The target is a peptidase of the M48B family, from Gammaproteobacteria.

Target sequence: MDSGNQVASKSSKYGKRLAKIAKALGNNINGTPVNYKVYMTSDVNAWAMANGCVRVYSGLMDMMNDNEIEGVLGHELGHVALGTRWLK

Starting binder sequence: NRFERLAREMIKSALNESFKEAVSKSRKVVSSMSYRDAKKLLRALIDVMKRLGFPITPTLFLIFDILLKRADDKEELLKIGKQLVKAINKLAQ

Predicted complex (target, then binder):
């Protein structure tokens, strides 16, 4: 899943920011554990997968505040919870 | 209109040129206009991408809509423009 991507440490500014956001969003959807990681890249993107993987690019975190990132990730997690992304 | 035409030119550049060339051209265009006009240009660019059915995810369109709405100066607009060009350029890879 994380192959080819450098994951930000939990002690980094990105890791600390994501930990707060994850606390607000929760670590479980319909019995599936959710894990959150920041990938170190200048691109902007974020996604959630049916297997519980939630990923956000550091480039996006550089351009958005934590409330905006929470909104994007909440939108993605809503799709996972409703099953609209199960087939991917 | 002028902004839609410029937006289509930026898209054509991003699809057909290297990332560096496309970013350089977009930076020149954005830098040459007022903050207000640059914001209108980037709004037009996103709208044209949506209208043409660009195959980026709905979440990435949401991201760009949020970024553009909150942008407060031309430096932020330059960053958004670069990211838009990158997203388009990747489709041509």
């Amino acid at each position: 899943m994380d192959s080819g991507n450098q994951v930000a440490s939990k002690s980094s500014k990105y890791g600390k920011r994501l930990a707060k956001i994850a606390k607000a969003l929760g670590n479980n959807i319909n019995g599936t554990p959710v894990n959150y990681k920041v990938y170190m890249t200048s691109d902007v993107n974020a996604w959630a997968m049916a297997n519980g993987c939630v990923r956000v690019y550091s480039g996006l975190m550089d351009m958005m505040n934590d409330n905006e990132i929470e909104g994007v990730l909440g939108h993605e997690l809503g799709h996972v919870a409703l099953g609209t992304r199960w087939l991917k | 209109n002028r902004f839609e035409r410029l937006a289509r030119e930026m898209i054509k550049s991003a699809l057909n040129e290297s990332f560096k060339e496309a970013v350089s051209k977009s930076r020149k265009v954005v830098s040459s206009m007022s903050y207000r006009d640059a914001k209108k240009l980037l709004r037009a660019l996103i709208d044209v991408m949506k209208r043409l059915g660009f195959p980026i995810t709905p979440t990435l369109f949401l991201i760009f809509d949020i970024l553009l709405k909150r942008a407060d100066d031309k430096e932020e607009l330059l960053k958004i423009g670069k990211q838009l060009v990158k997203a388009i350029n990747k489709l041509a890879q």

Every structure and binding outcome described here is predicted by computation, and none has been measured.

## Round 1: position 58

The first mutation is P to E at position 58 of the binder. The variant is expected to be a weaker binder than the parent, meaning the best design so far, which here is the starting sequence.

P58, in the binder's fourth helix, has no stable target contact. The variant docks differently, with E58 making a backbone hydrogen bond to target N45 and resting against W47. It also lies near target E76, and repulsion between the two acids may outweigh the new contacts. The parent stays.

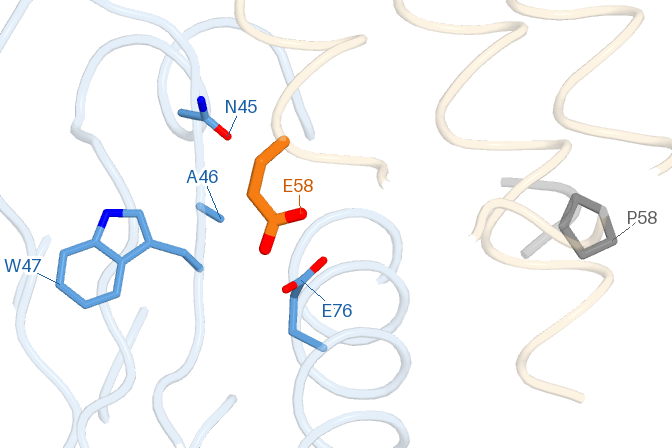
P to E at position 58, with the old binder laid onto the new pose, the old side chain gray, the new one orange, and target N45, A46, W47 and E76 blue. Throughout, dashed lines are the polar contacts of just the one model drawn; the discussion ignores those that don't recur across predictions.

## Round 2: position 66

With I to N at position 66, the modelled interface deteriorates, and the mutation is dropped.

I66, also in helix 4, sits against target M64 and E68, whereas asparagine only grazes target M64 and V72. A polar amide is probably a poor match for this largely hydrophobic patch.

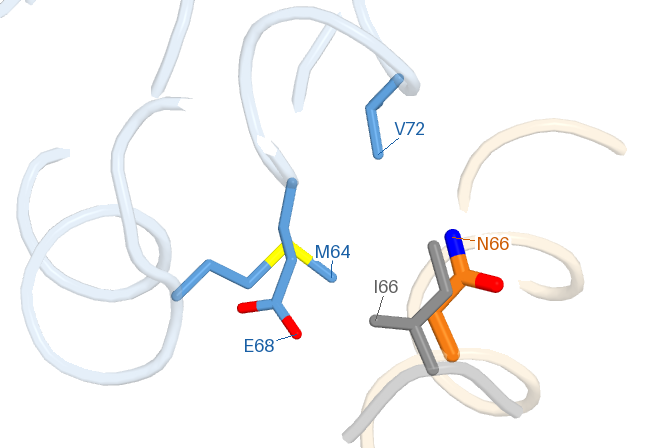
I to N at position 66, beside target M64, E68 and V72.

## Round 3: positions 60 and 63

This round combines L to M at position 60 with I to V at position 63. The result is expected to be a weaker binder, so neither is kept.

Methionine preserves the contact of binder L60 with target V44 and adds N45. Binder I63 nestles among target V44, N45, L60, M64 and V72, and the smaller valine no longer reaches V44 or N45. An underfilled pocket is a plausible cause, but the effects of the two mutations cannot be separated.

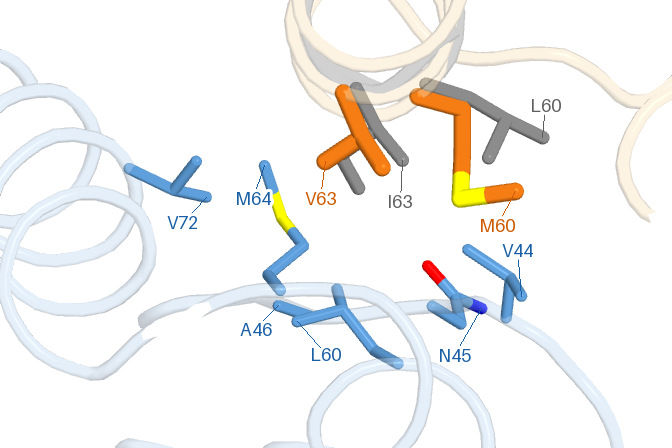
L to M at position 60 and I to V at position 63, with target V44, N45, L60, M64 and V72.

## Round 4: position 64

Mutating F to R at position 64 makes the modelled interface deteriorate, and the parent stands.

Binder F64 leans on target V44, while arginine finds no lasting partner. In helix 5, binder Q83 loses its hydrogen bonds to the backbone of target S42 and V44, and binder K86 loses its salt bridge to target D43. New packing of binder L62 against target V72, and binder K90 against D43, apparently does not compensate.

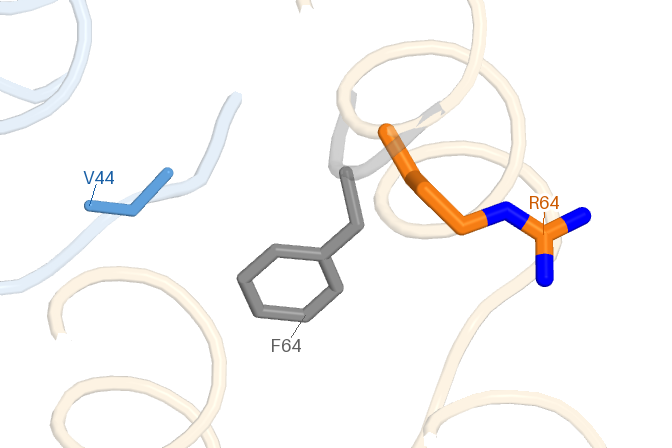
F to R at position 64, shown with target V44.

## Round 5: position 64

Next comes F to I at position 64. This variant is expected to be a weaker binder and is set aside.

Isoleucine is hydrophobic, yet it too loses hold of target V44, and the hydrogen bonds from binder Q83 to the target backbone again disappear. Hydrophobicity alone seems insufficient here.

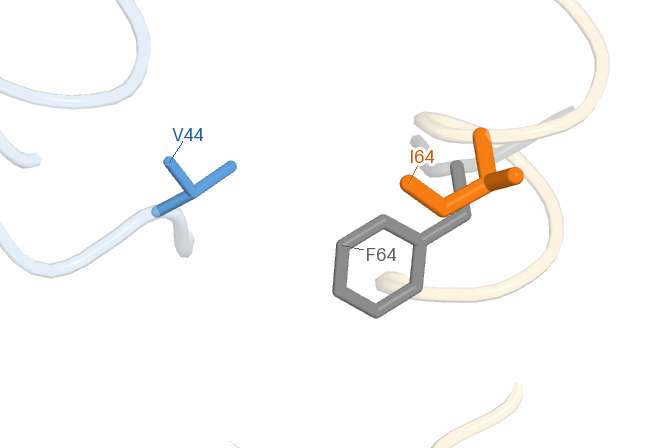
F to I at position 64, shown with target V44.

## Round 6: position 60

After L to E at position 60, the modelled interface deteriorates, so the leucine stays.

Glutamate lies against target N45 instead of V44. Binder F64 also loses contact with V44, and binder Q83 loses its hydrogen bond to that residue's backbone. A charge here may unsettle the nonpolar cluster around the target's valine.

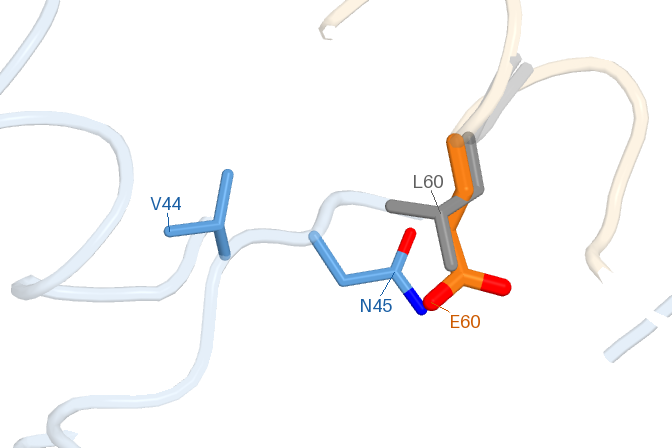
L to E at position 60, near target V44 and N45.

## Round 7: positions 60 and 64

L to S at position 60 is paired with F to M at position 64. The design is expected to be a much weaker binder, and both mutations are discarded.

Serine trades packing against target V44 for a hydrogen bond to N45. The new methionine still touches V44, but binder Q83 loses its bonds to the backbone of target S42 and V44. Touching V44 from position 64 therefore does not guarantee those bonds, though neither mutation can be blamed alone.

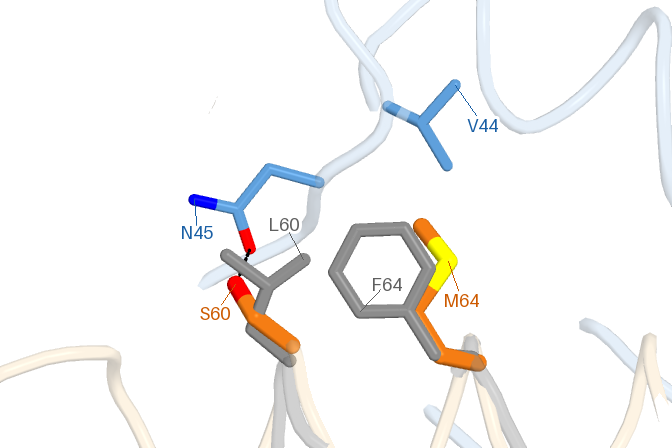
L to S at position 60 and F to M at position 64, with target V44 and N45.

## Round 8: position 64

The mutation is F to L at position 64. The modelled interface deteriorates, leaving the parent unchanged.

As with isoleucine, the contact with target V44 goes, along with the bonds from binder Q83 to the target backbone. The pattern suggests that the broad phenylalanine ring helps hold this part of the interface in register.

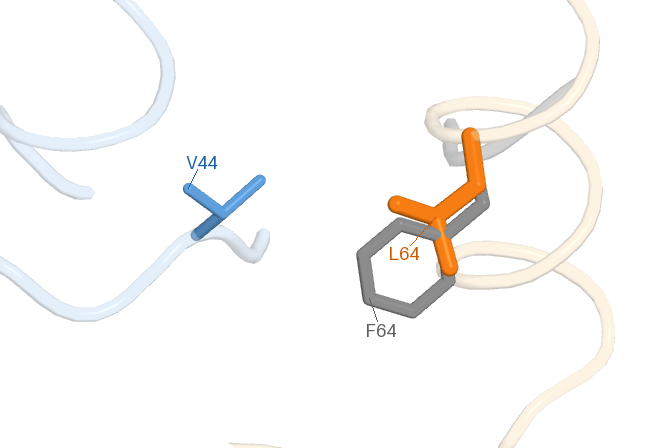
F to L at position 64, shown with target V44.

## Round 9: positions 54 and 66

F to L at position 54 comes together with I to M at position 66. The variant is expected to be a stronger binder and becomes the parent.

Position 54 lies in a binder loop and has no persistent target contact with either side chain. M66 keeps the contacts with target M64 and E68 and extends to V72. Its longer, flexible nonpolar chain may cover this patch better, although a contribution from the loop mutation cannot be excluded.

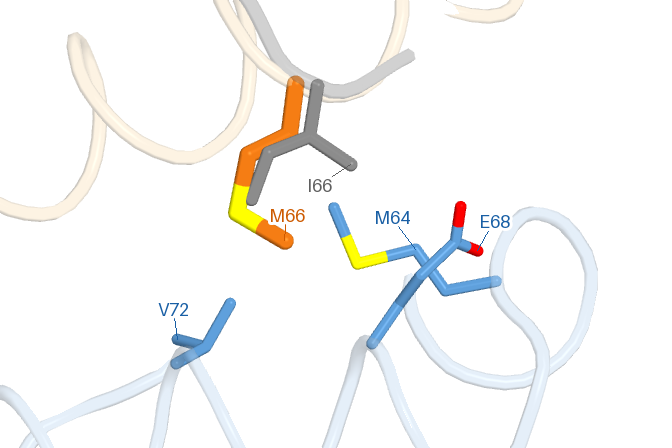
I to M at position 66, beside target M64, E68 and V72.

## Round 10: position 80

With I to K at position 80, the modelled interface deteriorates sharply. The mutation is not kept.

I80, in helix 5, only brushes target M63, yet the lysine variant cannot be placed on the target with confidence. So light a contact does not explain the loss. One possibility is that the charge disturbs the binder's own packing.

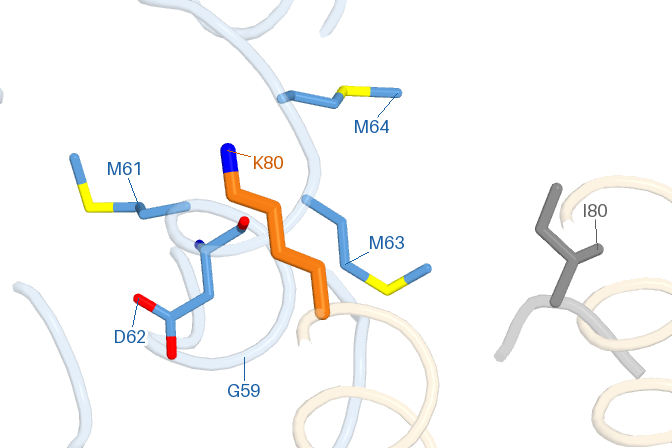
I to K at position 80, with the variant laid onto the parent's pose near target M61, D62, M63 and M64.

## Round 11: position 8

Changing R to Y at position 8 leaves predicted binding about the same, and the parent is retained.

Neither side chain engages the target from this site in helix 1. The contact between binder F64 and target V44 drops out at no evident cost, a hint that the phenylalanine's value goes beyond that contact.

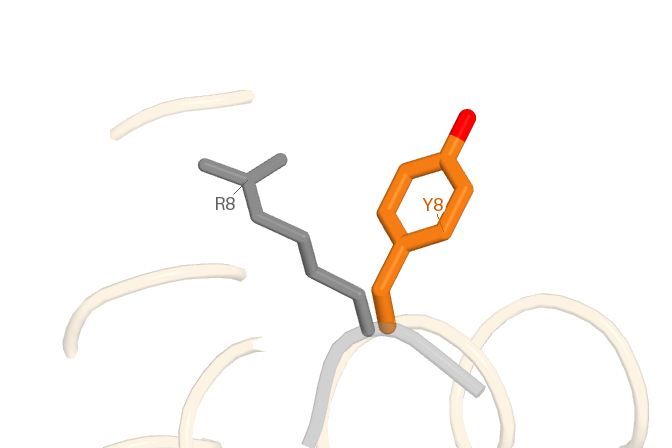
R to Y at position 8, with no target residue close enough to draw.

## Round 12: position 58

P to E at position 58 returns, now in a parent carrying L54 and M66. The modelled interface improves, and the mutation is carried forward.

In this parent, P58 rests against target W86. Glutamate instead forms a hydrogen bond to target H79, a suitable partner for a carboxylate. In round 1 it ended up near target E76 in a different pose, which may explain the opposite outcome. The effect of a mutation can depend on the sequence around it.

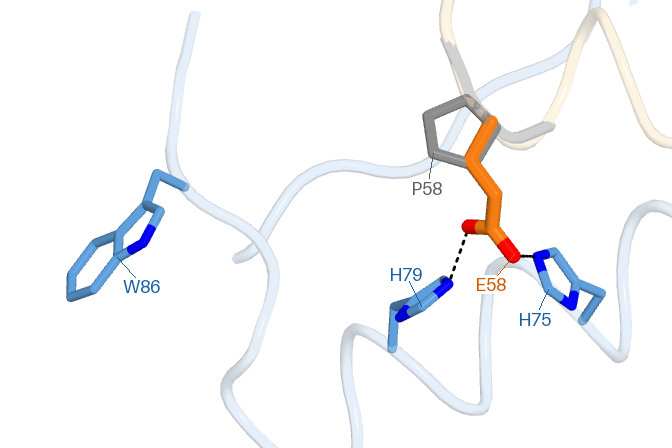
P to E at position 58, with target H75, H79 and W86.

## Round 13: position 83

Q to I at position 83 gives what is expected to be a far weaker binder, so the glutamine stays.

Q83 lies against target V44 and hydrogen bonds to the backbone of S42 and V44. Isoleucine has no side-chain amide for such bonds and makes no stable contact. The pose shifts, and binder L60 and R70 lose their packing against target V44 and E68, respectively. Q83 appears to act as an anchor.

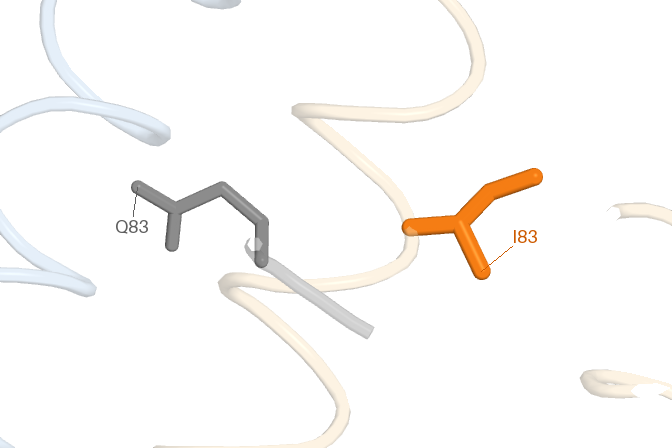
Q to I at position 83, with the old binder laid onto the new pose and no target residue close enough to draw.

## Round 14: position 70

The mutation is R to G at position 70. The modelled interface improves, and this variant takes over as the parent.

R70 forms a hydrogen bond to the backbone of target M63, and both packs against E68 and makes a salt bridge with it. Glycine merely skims E68. Elsewhere, binder I63 gains contact with target V44, while binder L60 loses contact with target N45. These changes do not readily explain the gain, though removing a long side chain might let helix 4 settle more favorably.

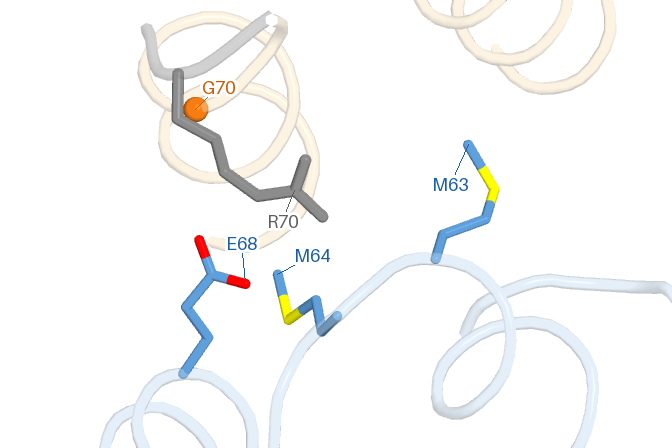
R to G at position 70, beside target M63, M64 and E68.

## Round 15: position 63

With I to F at position 63, the design is expected to be a much weaker binder and is dropped.

In the parent, I63 fits among target V44, N45, L60 and V72. Phenylalanine yields no reliable binding arrangement, perhaps because its rigid ring is too bulky for that pocket.

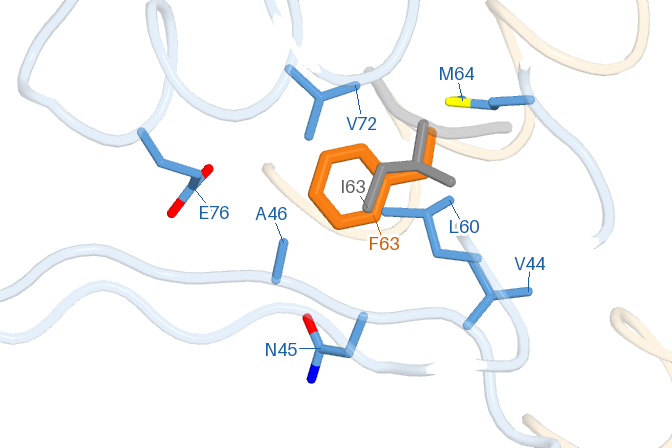
I to F at position 63, with target V44, N45, A46, L60, M64, V72 and E76.

## Round 16: positions 62 and 63

L to R at position 62 is combined with I to M at position 63. The modelled interface deteriorates greatly, and neither mutation is adopted.

Arginine lies against target H75, as leucine does. The new methionine keeps the isoleucine's partners and adds target A46, while binder F64 loses target V44. The contacts say little about so large a loss. A charge beside H75 or a poorer fit by methionine could be responsible.

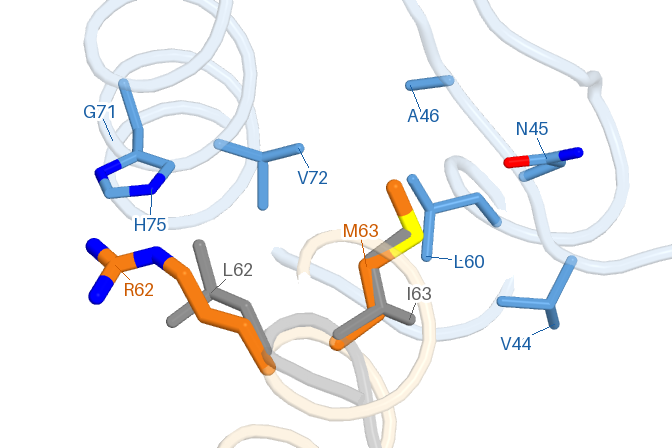
L to R at position 62 and I to M at position 63, with target V44, N45, A46, L60, V72 and H75.

## Round 17: position 64

F to A at position 64 produces a variant expected to be a far weaker binder. The parent is kept.

Alanine does not reach target V44, and binder Q83 again loses its bonds to the backbone of target S42 and V44. Binder I63 picks up target M64, but this apparently does little to replace the support of the ring.

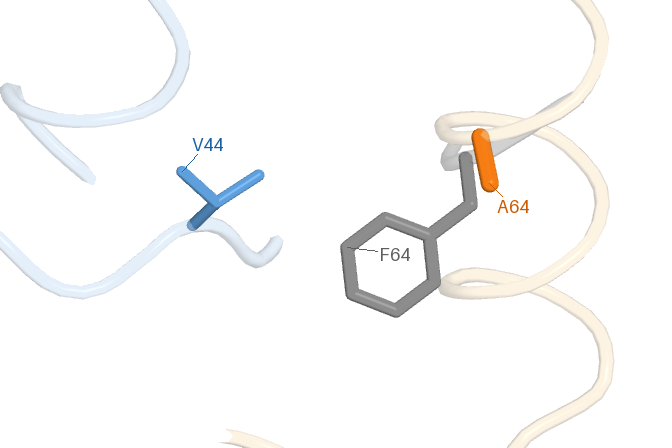
F to A at position 64, shown with target V44.

## The resulting design

The best design is the one from round 14. It carries F to L at position 54, P to E at position 58, I to M at position 66 and R to G at position 70. It is expected to be a much stronger binder than the starting design, and its interface is predicted with confidence.

Final binder sequence: NRFERLAREMIKSALNESFKEAVSKSRKVVSSMSYRDAKKLLRALIDVMKRLGLPITETLFLIFDMLLKGADDKEELLKIGKQLVKAINKLAQ

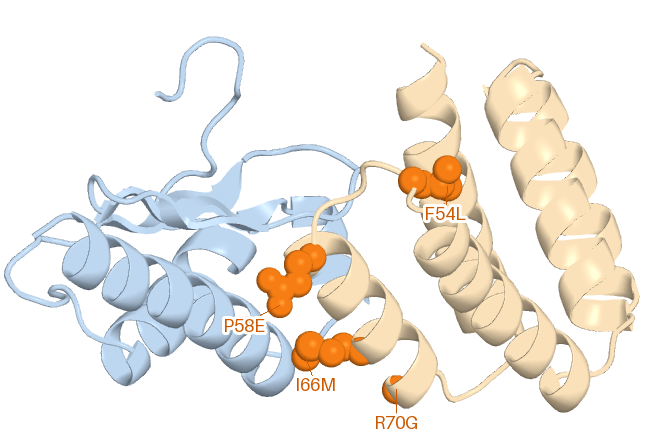
The whole final complex, with the target pale blue, the binder pale orange, and side chains that differ from the start as orange spheres.

## What this target wants

The predictions favor a hydrophobic face on binder helix 4. Isoleucine at position 63 fills the pocket formed by target V44, N45, L60 and V72, while leucine at 60 and phenylalanine at 64 gather around V44. Methionine at 66, introduced alongside leucine at 54, spans target M64, E68 and V72. Leucines at 62 and 67 extend the face, the first against target H75 and the second against target M63 and M64.

Polar contacts flank this core. Glutamine at 83 holds the backbone of target S42 and V44, and glutamate at 58 is favored when it can reach target H79. Binder T59 hydrogen bonds to target E76, and binder K86 and K90 form salt bridges with target D43, although these residues, like binder L67, are untested by mutation. At position 70, glycine is favored over arginine despite the lost salt bridge.

The predictions argue against replacing binder F64, even with another hydrophobic residue, and against giving up the amide at 83. They also disfavor glutamate at 60, asparagine at 66, lysine at 80 and a bulky ring at 63.